The target is MORN repeat-containing protein 4 from Neoptera.

Target sequence: MDDYEDSQQQQSGGRGGGVAASSSTGAIKVGGWRYEDGTRYIGEWNQRGMKHGIGHLLFADGTRYDGQFCEGLSHGLGCMWFADGAKYEGEFMNGWFHGFGIFWRSDGMKFEGEFRGGKIWGHGLVTFKDFSHGFPRNEGFFQDCRLLRKRRCPEIVQKAQKCALMARSQCDHPY

Starting minibinder sequence: MTVKEFEKYLTDEEKKFVKENFNYEDAEELAFALYLMGLQIEPMAKLFSEEYKKEYKTLKSVKKKLVKVLRQ

Predicted complex (target, then binder):
Amino acid sequence: MDDYEDSQQQQSGGRGGGVAASSSTGAIKVGGWRYEDGTRYIGEWNQRGMKHGIGHLLFADGTRYDGQFCEGLSHGLGCMWFADGAKYEGEFMNGWFHGFGIFWRSDGMKFEGEFRGGKIWGHGLVTFKDFSHGFPRNEGFFQDCRLLRKRRCPEIVQKAQKCALMARSQCDHPY
Amino acid sequence: MTVKEFEKYLTDEEKKFVKENFNYEDAEELAFALYLMGLQIEPMAKLFSEEYKKEYKTLKSVKKKLVKVLRQ
Repeated sequence: MDDYEDSQQQQSGGRGGGVAASSSTGAIKVGGWRYEDGTRYIGEWNQRGMKHGIGHLLFADGTRYDGQFCEGLSHGLGCMWFADGAKYEGEFMNGWFHGFGIFWRSDGMKFEGEFRGGKIWGHGLVTFKDFSHGFPRNEGFFQDCRLLRKRRCPEIVQKAQKCALMARSQCDHPY
Repeated sequence: MTVKEFEKYLTDEEKKFVKENFNYEDAEELAFALYLMGLQIEPMAKLFSEEYKKEYKTLKSVKKKLVKVLRQ
């Protein structure tokens, strides 16, 4: 692991190739990069020098992302641990939570269900720290993080759980 | 408190940001939505262009004002 940064790295906008231990397989390269703010990436890159495929990103504030990237952004299955203790496991699109996933707030509340454009949007279930779902039960159709229509949706919750599990199973981190 | 009452504390640019991204009447619901968006946009501002950095700054300003108002 290199803590060293070459002064030329920041001029190129953080494109990859900083770690000599990288491997190259056609259009996908493997290697590390350290951004100016101390953020670190290790994983796959496309030929344009953008994060692509499987990677591990550790932000300077302690936020972590393990999962798939497309053209520099979280995309596909992944896990994100936020500095404040919140967590997301599931699908991403263009850096946003999107599709099926589970979000845990740092106080123990979680939402299992559908996301769109980074918002809780679609069917799902809220579970509070005490393992209750509140009264009235917070299960149904959500839009902009607001429950609009109560409806049991166990199939959607199960899909969110499966996607979260797939995202965790894909995470290849030393710890 | 309502989002309309909260809007008194916002610049025109901040009001536009809220209207473009959210559709709430209750300021408490807006607070959670801003929190969730903020968690995600910060990494993008670090990885991407000045456009995400500007949007993140606007979000942080609105969020800070809302938290302050809701503490009263």

Every verdict on binding comes from a prediction of the interface, and the structures too are computed rather than measured.

Problem: Is predicted binding preserved in the binder variant carrying Tyr35Phe and Pro43Val?

Solution: No, it is greatly reduced, and the starting design remains the baseline. Binder Tyr35 hydrogen-bonds to target Asp84 and lies against Phe103 and Arg105, while binder Pro43 rests on target Phe59 and Met80. The variant cannot be placed reliably on the target. Losing the tyrosine hydroxyl is a plausible cause, though this pair cannot separate the two substitutions.

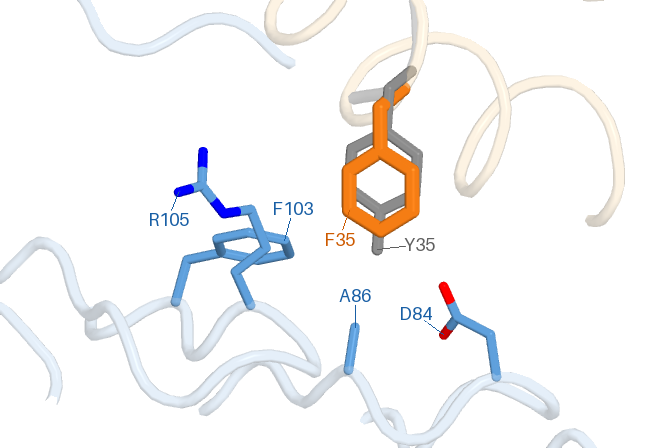
Tyr35Phe, with the old side chain gray, the new one orange, and target Asp84, Ala86, Phe103 and Arg105 blue. Dashes in these pictures mark polar contacts in a single prediction; the text counts only contacts that most of the models share.

Problem: Would you expect Ile41Leu to destabilise the binder–target complex?

Solution: No, the complex is likely stabilised, and Leu41 enters the baseline. Both side chains reach from the binder's third helix to target Trp96. Leucine branches farther from the backbone, which may suit the helix or the fit against the ring.

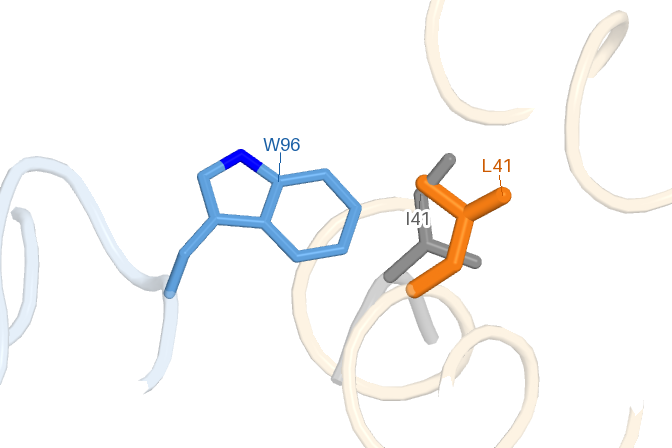
Ile41Leu beside target Trp96.

Problem: Do Leu47Ser and Phe48Ser together reduce how well the binder holds onto the target?

Solution: No, the predicted hold is about the same, and neither is kept. Binder Leu47 covers target Leu57 and Phe59, and binder Phe48 meets target Gly72 and Leu73. The serines only graze target Ser12, so those hydrophobic contacts at the end of the third helix appear dispensable.

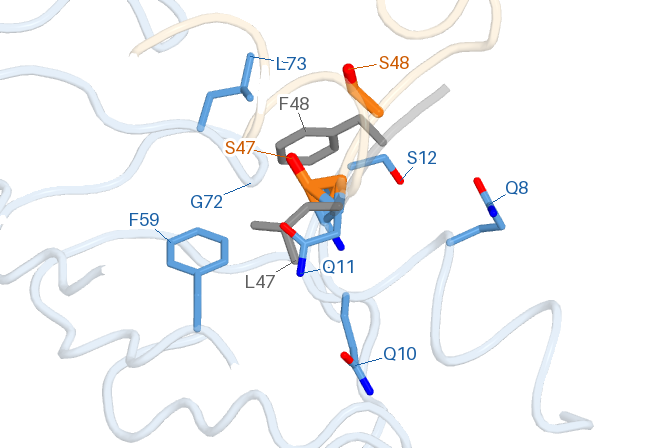
Leu47Ser and Phe48Ser with target Ser12, Phe59, Gly72 and Leu73.

Problem: Is binding preserved with Pro43Val alone?

Solution: Yes, predicted binding is essentially preserved, and the baseline keeps proline. Valine occupies the same nonpolar patch of target Phe59 and Met80, and binder Lys46 gains contact with that phenylalanine. This tolerance casts suspicion on Tyr35Phe in the first variant.

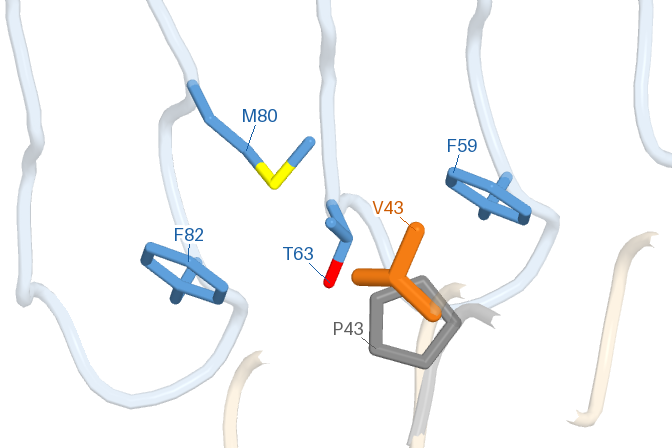
Pro43Val with target Phe59, Thr63, Met80 and Phe82.

Problem: Would you expect Leu70Ile to destabilise the complex?

Solution: No, stability likely stays the same, and the baseline is unchanged. Neither side chain, in the binder's fourth helix, makes a lasting contact with the target.

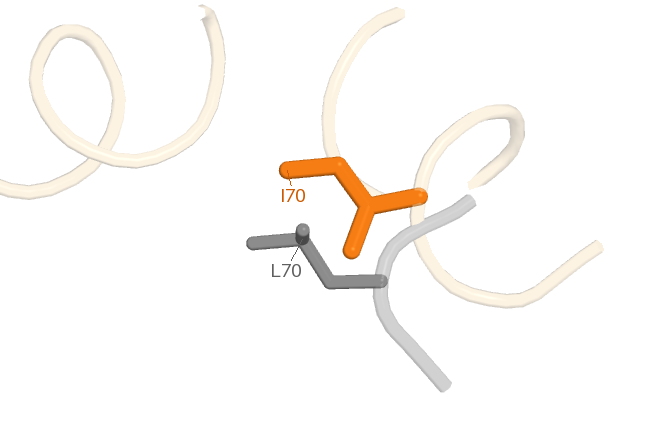
Leu70Ile, with no target residue near enough to draw.

Problem: Does Phe48Gly loosen the binder's hold?

Solution: No, the predicted hold becomes firmer, and Gly48 is carried forward. This binder loop position gives up packing against target Gly72 and Leu73 and merely brushes Gly13. The contacts do not explain the gain, although glycine may let the loop turn more comfortably.

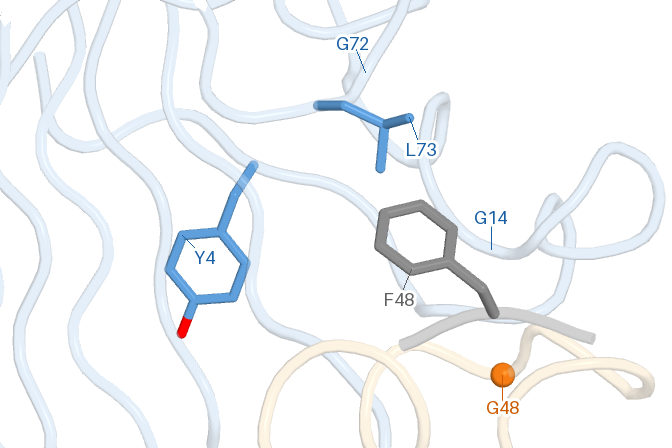
Phe48Gly with target Tyr4, Gly14, Gly72 and Leu73.

Problem: Is binding preserved in the variant with Glu29Gln and Tyr35His?

Solution: No, predicted binding falls sharply, and both are discarded. In the baseline, binder Glu29 forms a salt bridge with target Arg146, and binder Tyr35 hydrogen-bonds to target Asp84. The variant has no dependable bound arrangement. Neutral glutamine cannot supply the charge pairing, and histidine is shorter than tyrosine, so either or both could be responsible.

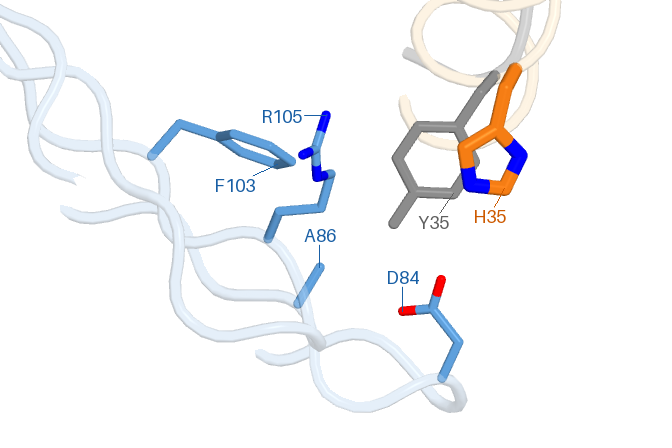
Tyr35His laid onto the earlier design's pose, with target Asp84, Phe103 and Arg105.

Problem: Would you expect Gln40Val to destabilise the complex?

Solution: Yes, it is likely destabilised severely, so Gln40 stays. From the binder's third helix, this glutamine nestles against target Trp96, Phe97 and Gly118 and hydrogen-bonds to the backbone of the latter two. With valine, no convincing complex emerges, probably because a short, nonpolar side chain cannot make those bonds.

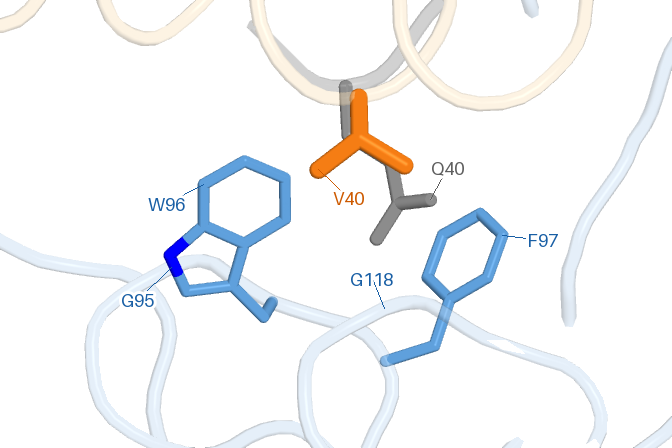
Gln40Val laid onto the earlier design's pose, with target Trp96, Phe97 and Gly118.

Problem: Does Ser49Leu reduce how well the binder holds on?

Solution: No, the modelled hold is essentially unaffected, and serine is retained. Binder Ser49 sits in a loop without consistent target contact, and leucine only skims target Leu73. Binder Tyr35 also loses its packing against target Asp84, at no evident net cost.

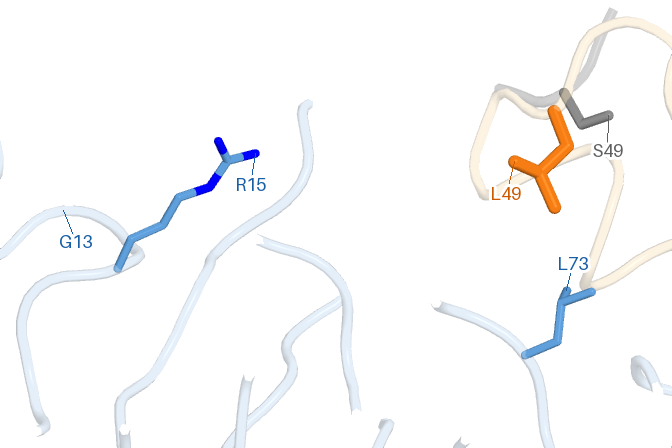
Ser49Leu with target Gly13, Arg15 and Leu73.

Problem: Is binding preserved in the Ser49Glu variant?

Solution: Yes, computed binding is essentially preserved, and the baseline stands. Like serine, glutamate finds no regular partner on the target, suggesting that this loop position is fairly indifferent to side-chain chemistry.

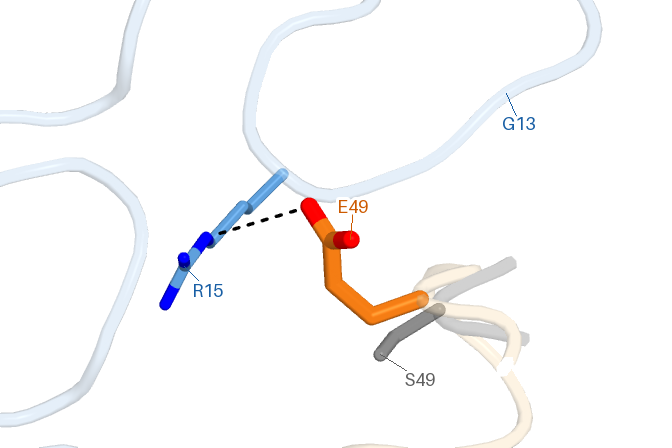
Ser49Glu with target Gly13 and Arg15.

Problem: Would you expect Gln40Tyr to destabilise the complex?

Solution: Yes, a large destabilisation is predicted, and tyrosine is not adopted. The variant settles into no trustworthy position. Tyrosine can form hydrogen bonds, but its bulky ring probably cannot present the hydroxyl where glutamine's amide meets the backbone of target Phe97 and Gly118.

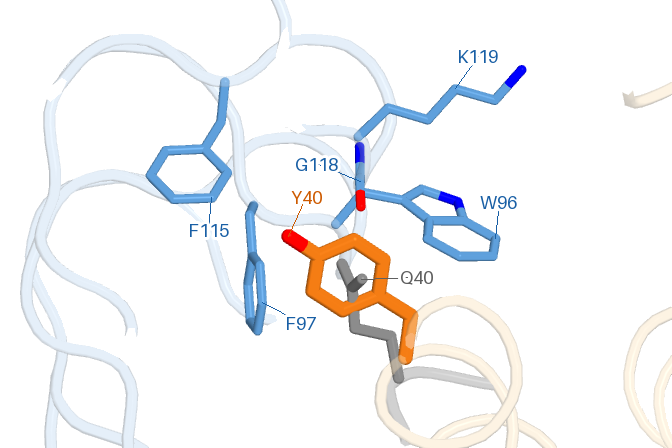
Gln40Tyr laid onto the earlier design's pose, with target Trp96, Phe97, Phe115 and Gly118.

Problem: Do Gln40Arg and Tyr52Phe together weaken the binder's hold?

Solution: Yes, the predicted hold is greatly reduced, and neither is kept. How the variant would sit on the target is uncertain. In the baseline, the binder's loop residue Tyr52 only lightly touches target Asn94 and Trp96. Arginine is therefore the likelier culprit, being longer than glutamine and lacking its acceptor oxygen, though it is not tested alone.

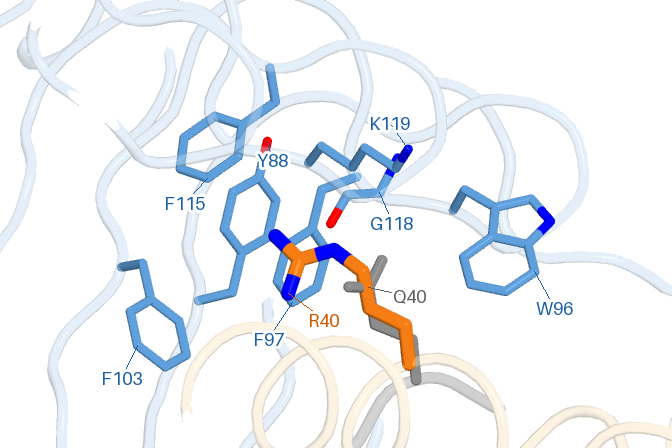
Gln40Arg laid onto the earlier design's pose, with target Trp96, Phe97, Gly118 and Lys119.

Problem: Is binding preserved in the Leu39Trp variant?

Solution: No, predicted binding is much reduced, and Leu39 remains. This leucine, on the binder's third helix, fits against target Phe82 and Phe103. Tryptophan yields no reliable placement, suggesting that the site has too little room for its double ring.

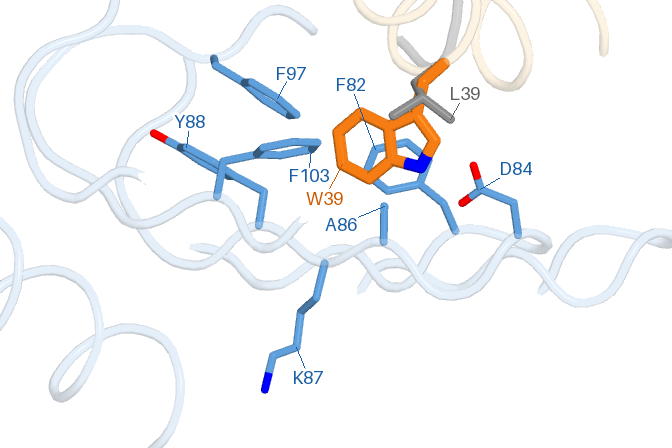
Leu39Trp laid onto the earlier design's pose, with target Phe82, Tyr88, Phe97 and Phe103.

Problem: Would you expect Met37Tyr with Pro43Val to destabilise the complex?

Solution: No, the complex is likely stabilised, and both join the baseline. Binder Tyr37 lies against target Trp96, as methionine does, while binder Val43 adds target Phe82 to the contacts with Phe59 and Met80. Elsewhere, binder Phe22 and Leu36 reach target Lys119, and binder Asn23 gains a backbone hydrogen bond with target Arg146. Since Pro43Val alone makes little difference on an earlier baseline, the gain may come from aromatic packing by Tyr37 or from the combination.

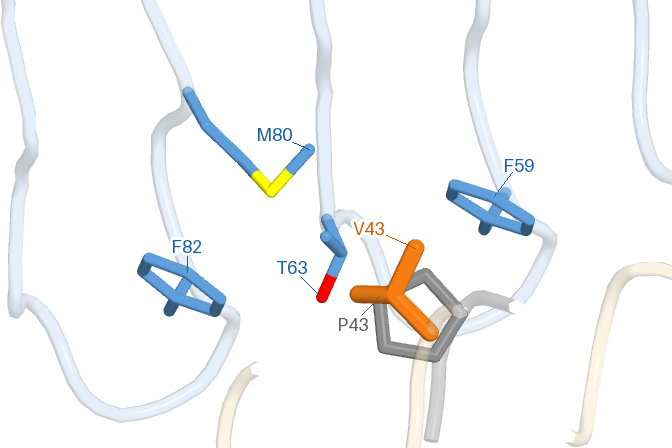
Pro43Val among target Phe59, Thr63, Met80 and Phe82.

Problem: Does Met44Ser reduce how well the binder holds onto the target?

Solution: Yes, the predicted hold is reduced, so Met44 is retained. This binder methionine stretches across target Leu73, Gly95 and Trp96, whereas serine makes no persistent contact. The backbone hydrogen bond between binder Asn23 and target Arg146 also disappears. A long, nonpolar side chain seems to matter here.

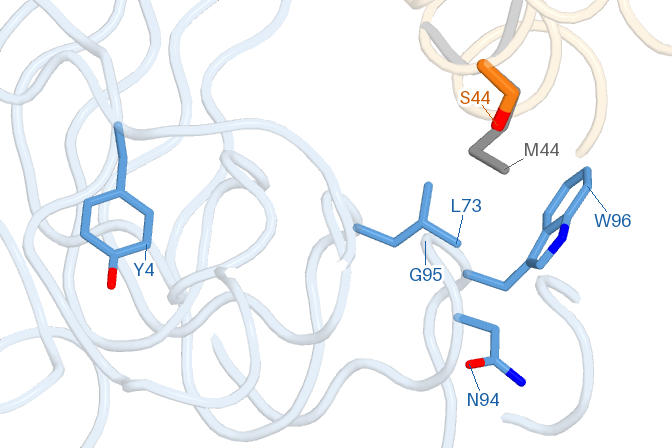
Met44Ser with target Leu73, Asn94, Gly95 and Trp96.

Problem: Is binding preserved in the variant with Leu41Asn and Met44Lys?

Solution: No, predicted binding drops steeply, and the baseline stands. Binder Asn41 scarcely reaches target Trp96, and binder Tyr52 loses its packing on that ring. Binder Lys44 still lies along target Gly95 and Trp96 and adds a hydrogen bond to the Asn94 backbone. Surrounding the tryptophan with polar groups probably costs more than that bond repays, though the blame cannot be divided.

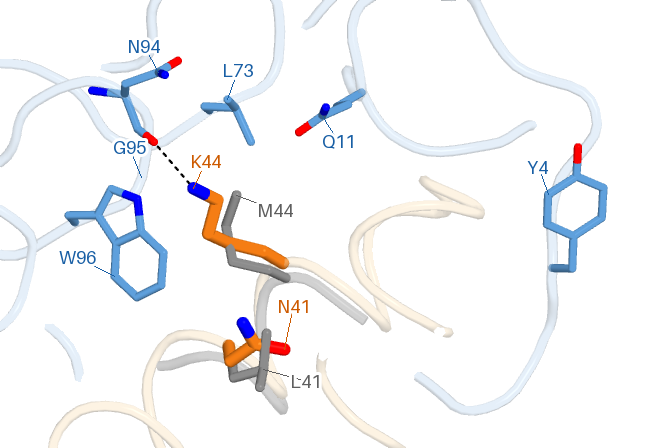
Leu41Asn and Met44Lys with target Leu73, Asn94, Gly95 and Trp96.

Problem: Would you expect Tyr24Val with Ala45Asp to destabilise the complex?

Solution: No, the complex is likely stabilised, and both are carried forward. The binder's loop residue Tyr24 hydrogen-bonds to the backbone of target Asp144 and packs against Asp144 and Arg146, which valine only grazes. Binder position 45 has no steady target contact before or after.

Nearby, binder Asn21 and Asn23 gain hydrogen bonds to target Lys119 and Gln143 respectively, and binder Phe22 shifts from target Lys119 to Asp144. Binder Asn23 loses its backbone bond with target Arg146, and binder Leu36 leaves target Lys119. The loop may settle more favourably, but neither substitution can be credited alone.

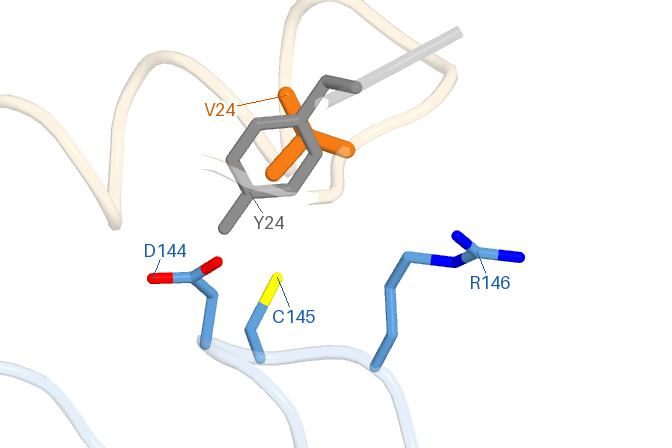
Tyr24Val with target Asp144, Cys145 and Arg146.

Problem: Does Tyr35His alone loosen the binder's hold?

Solution: No, the predicted hold is about the same, and the baseline keeps tyrosine. Histidine gives up packing against target Asp84, Phe103 and Arg105 but retains the hydrogen bond to Asp84, so that bond appears to be the important feature. This also implicates Glu29Gln, alone or in combination, in the earlier paired loss, although the baseline has since changed.

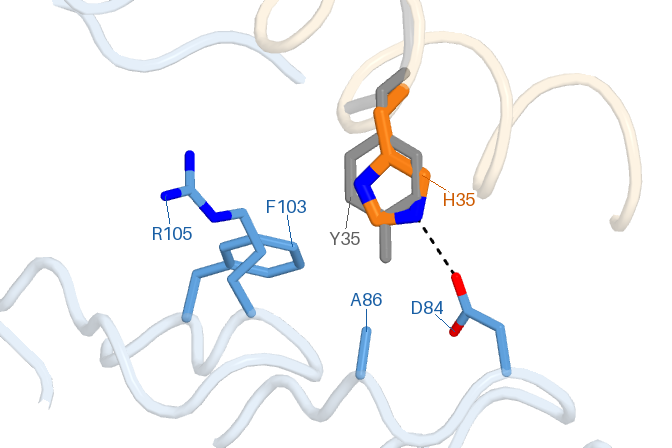
Tyr35His with target Asp84, Ala86, Phe103 and Arg105.

The best design overall carries Tyr24Val, Met37Tyr, Ile41Leu, Pro43Val, Ala45Asp and Phe48Gly, and its predicted binding is far better than that of the starting design.

Final sequence: MTVKEFEKYLTDEEKKFVKENFNVEDAEELAFALYLYGLQLEVMDKLGSEEYKKEYKTLKSVKKKLVKVLRQ

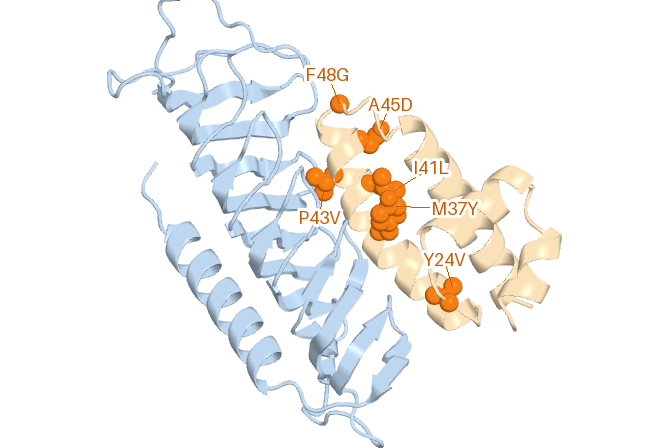
The whole final complex, with the target pale blue, the binder pale orange, and side chains that differ from the start as orange spheres.

The predictions favour a binder whose third helix lays a hydrophobic face on the target, with a few well-placed polar anchors. Binder Gln40 is the clearest, bonding to the backbone of target Phe97 and Gly118. Less direct evidence supports a hydrogen-bond donor at binder position 35, tyrosine or histidine, for target Asp84, and a negative charge at binder position 29 for target Arg146.

Around target Trp96, the favoured binder side chains are aromatic or nonpolar: Tyr37, Leu41 and Met44. Moderate size suits binder Leu39 against target Phe82 and Phe103, and a compact valine or proline suits binder position 43. Binder Phe32 and Leu36 also cover target Phe103, though no variant tests them. In the binder's loops, glycine is favoured at 48, position 24 can do without a ring, and position 49 is permissive.

The predictions argue against replacing binder Gln40, putting a bulky ring at 39, or making 41 and 44 polar, and more tentatively against removing the donor at 35 or the charge at 29.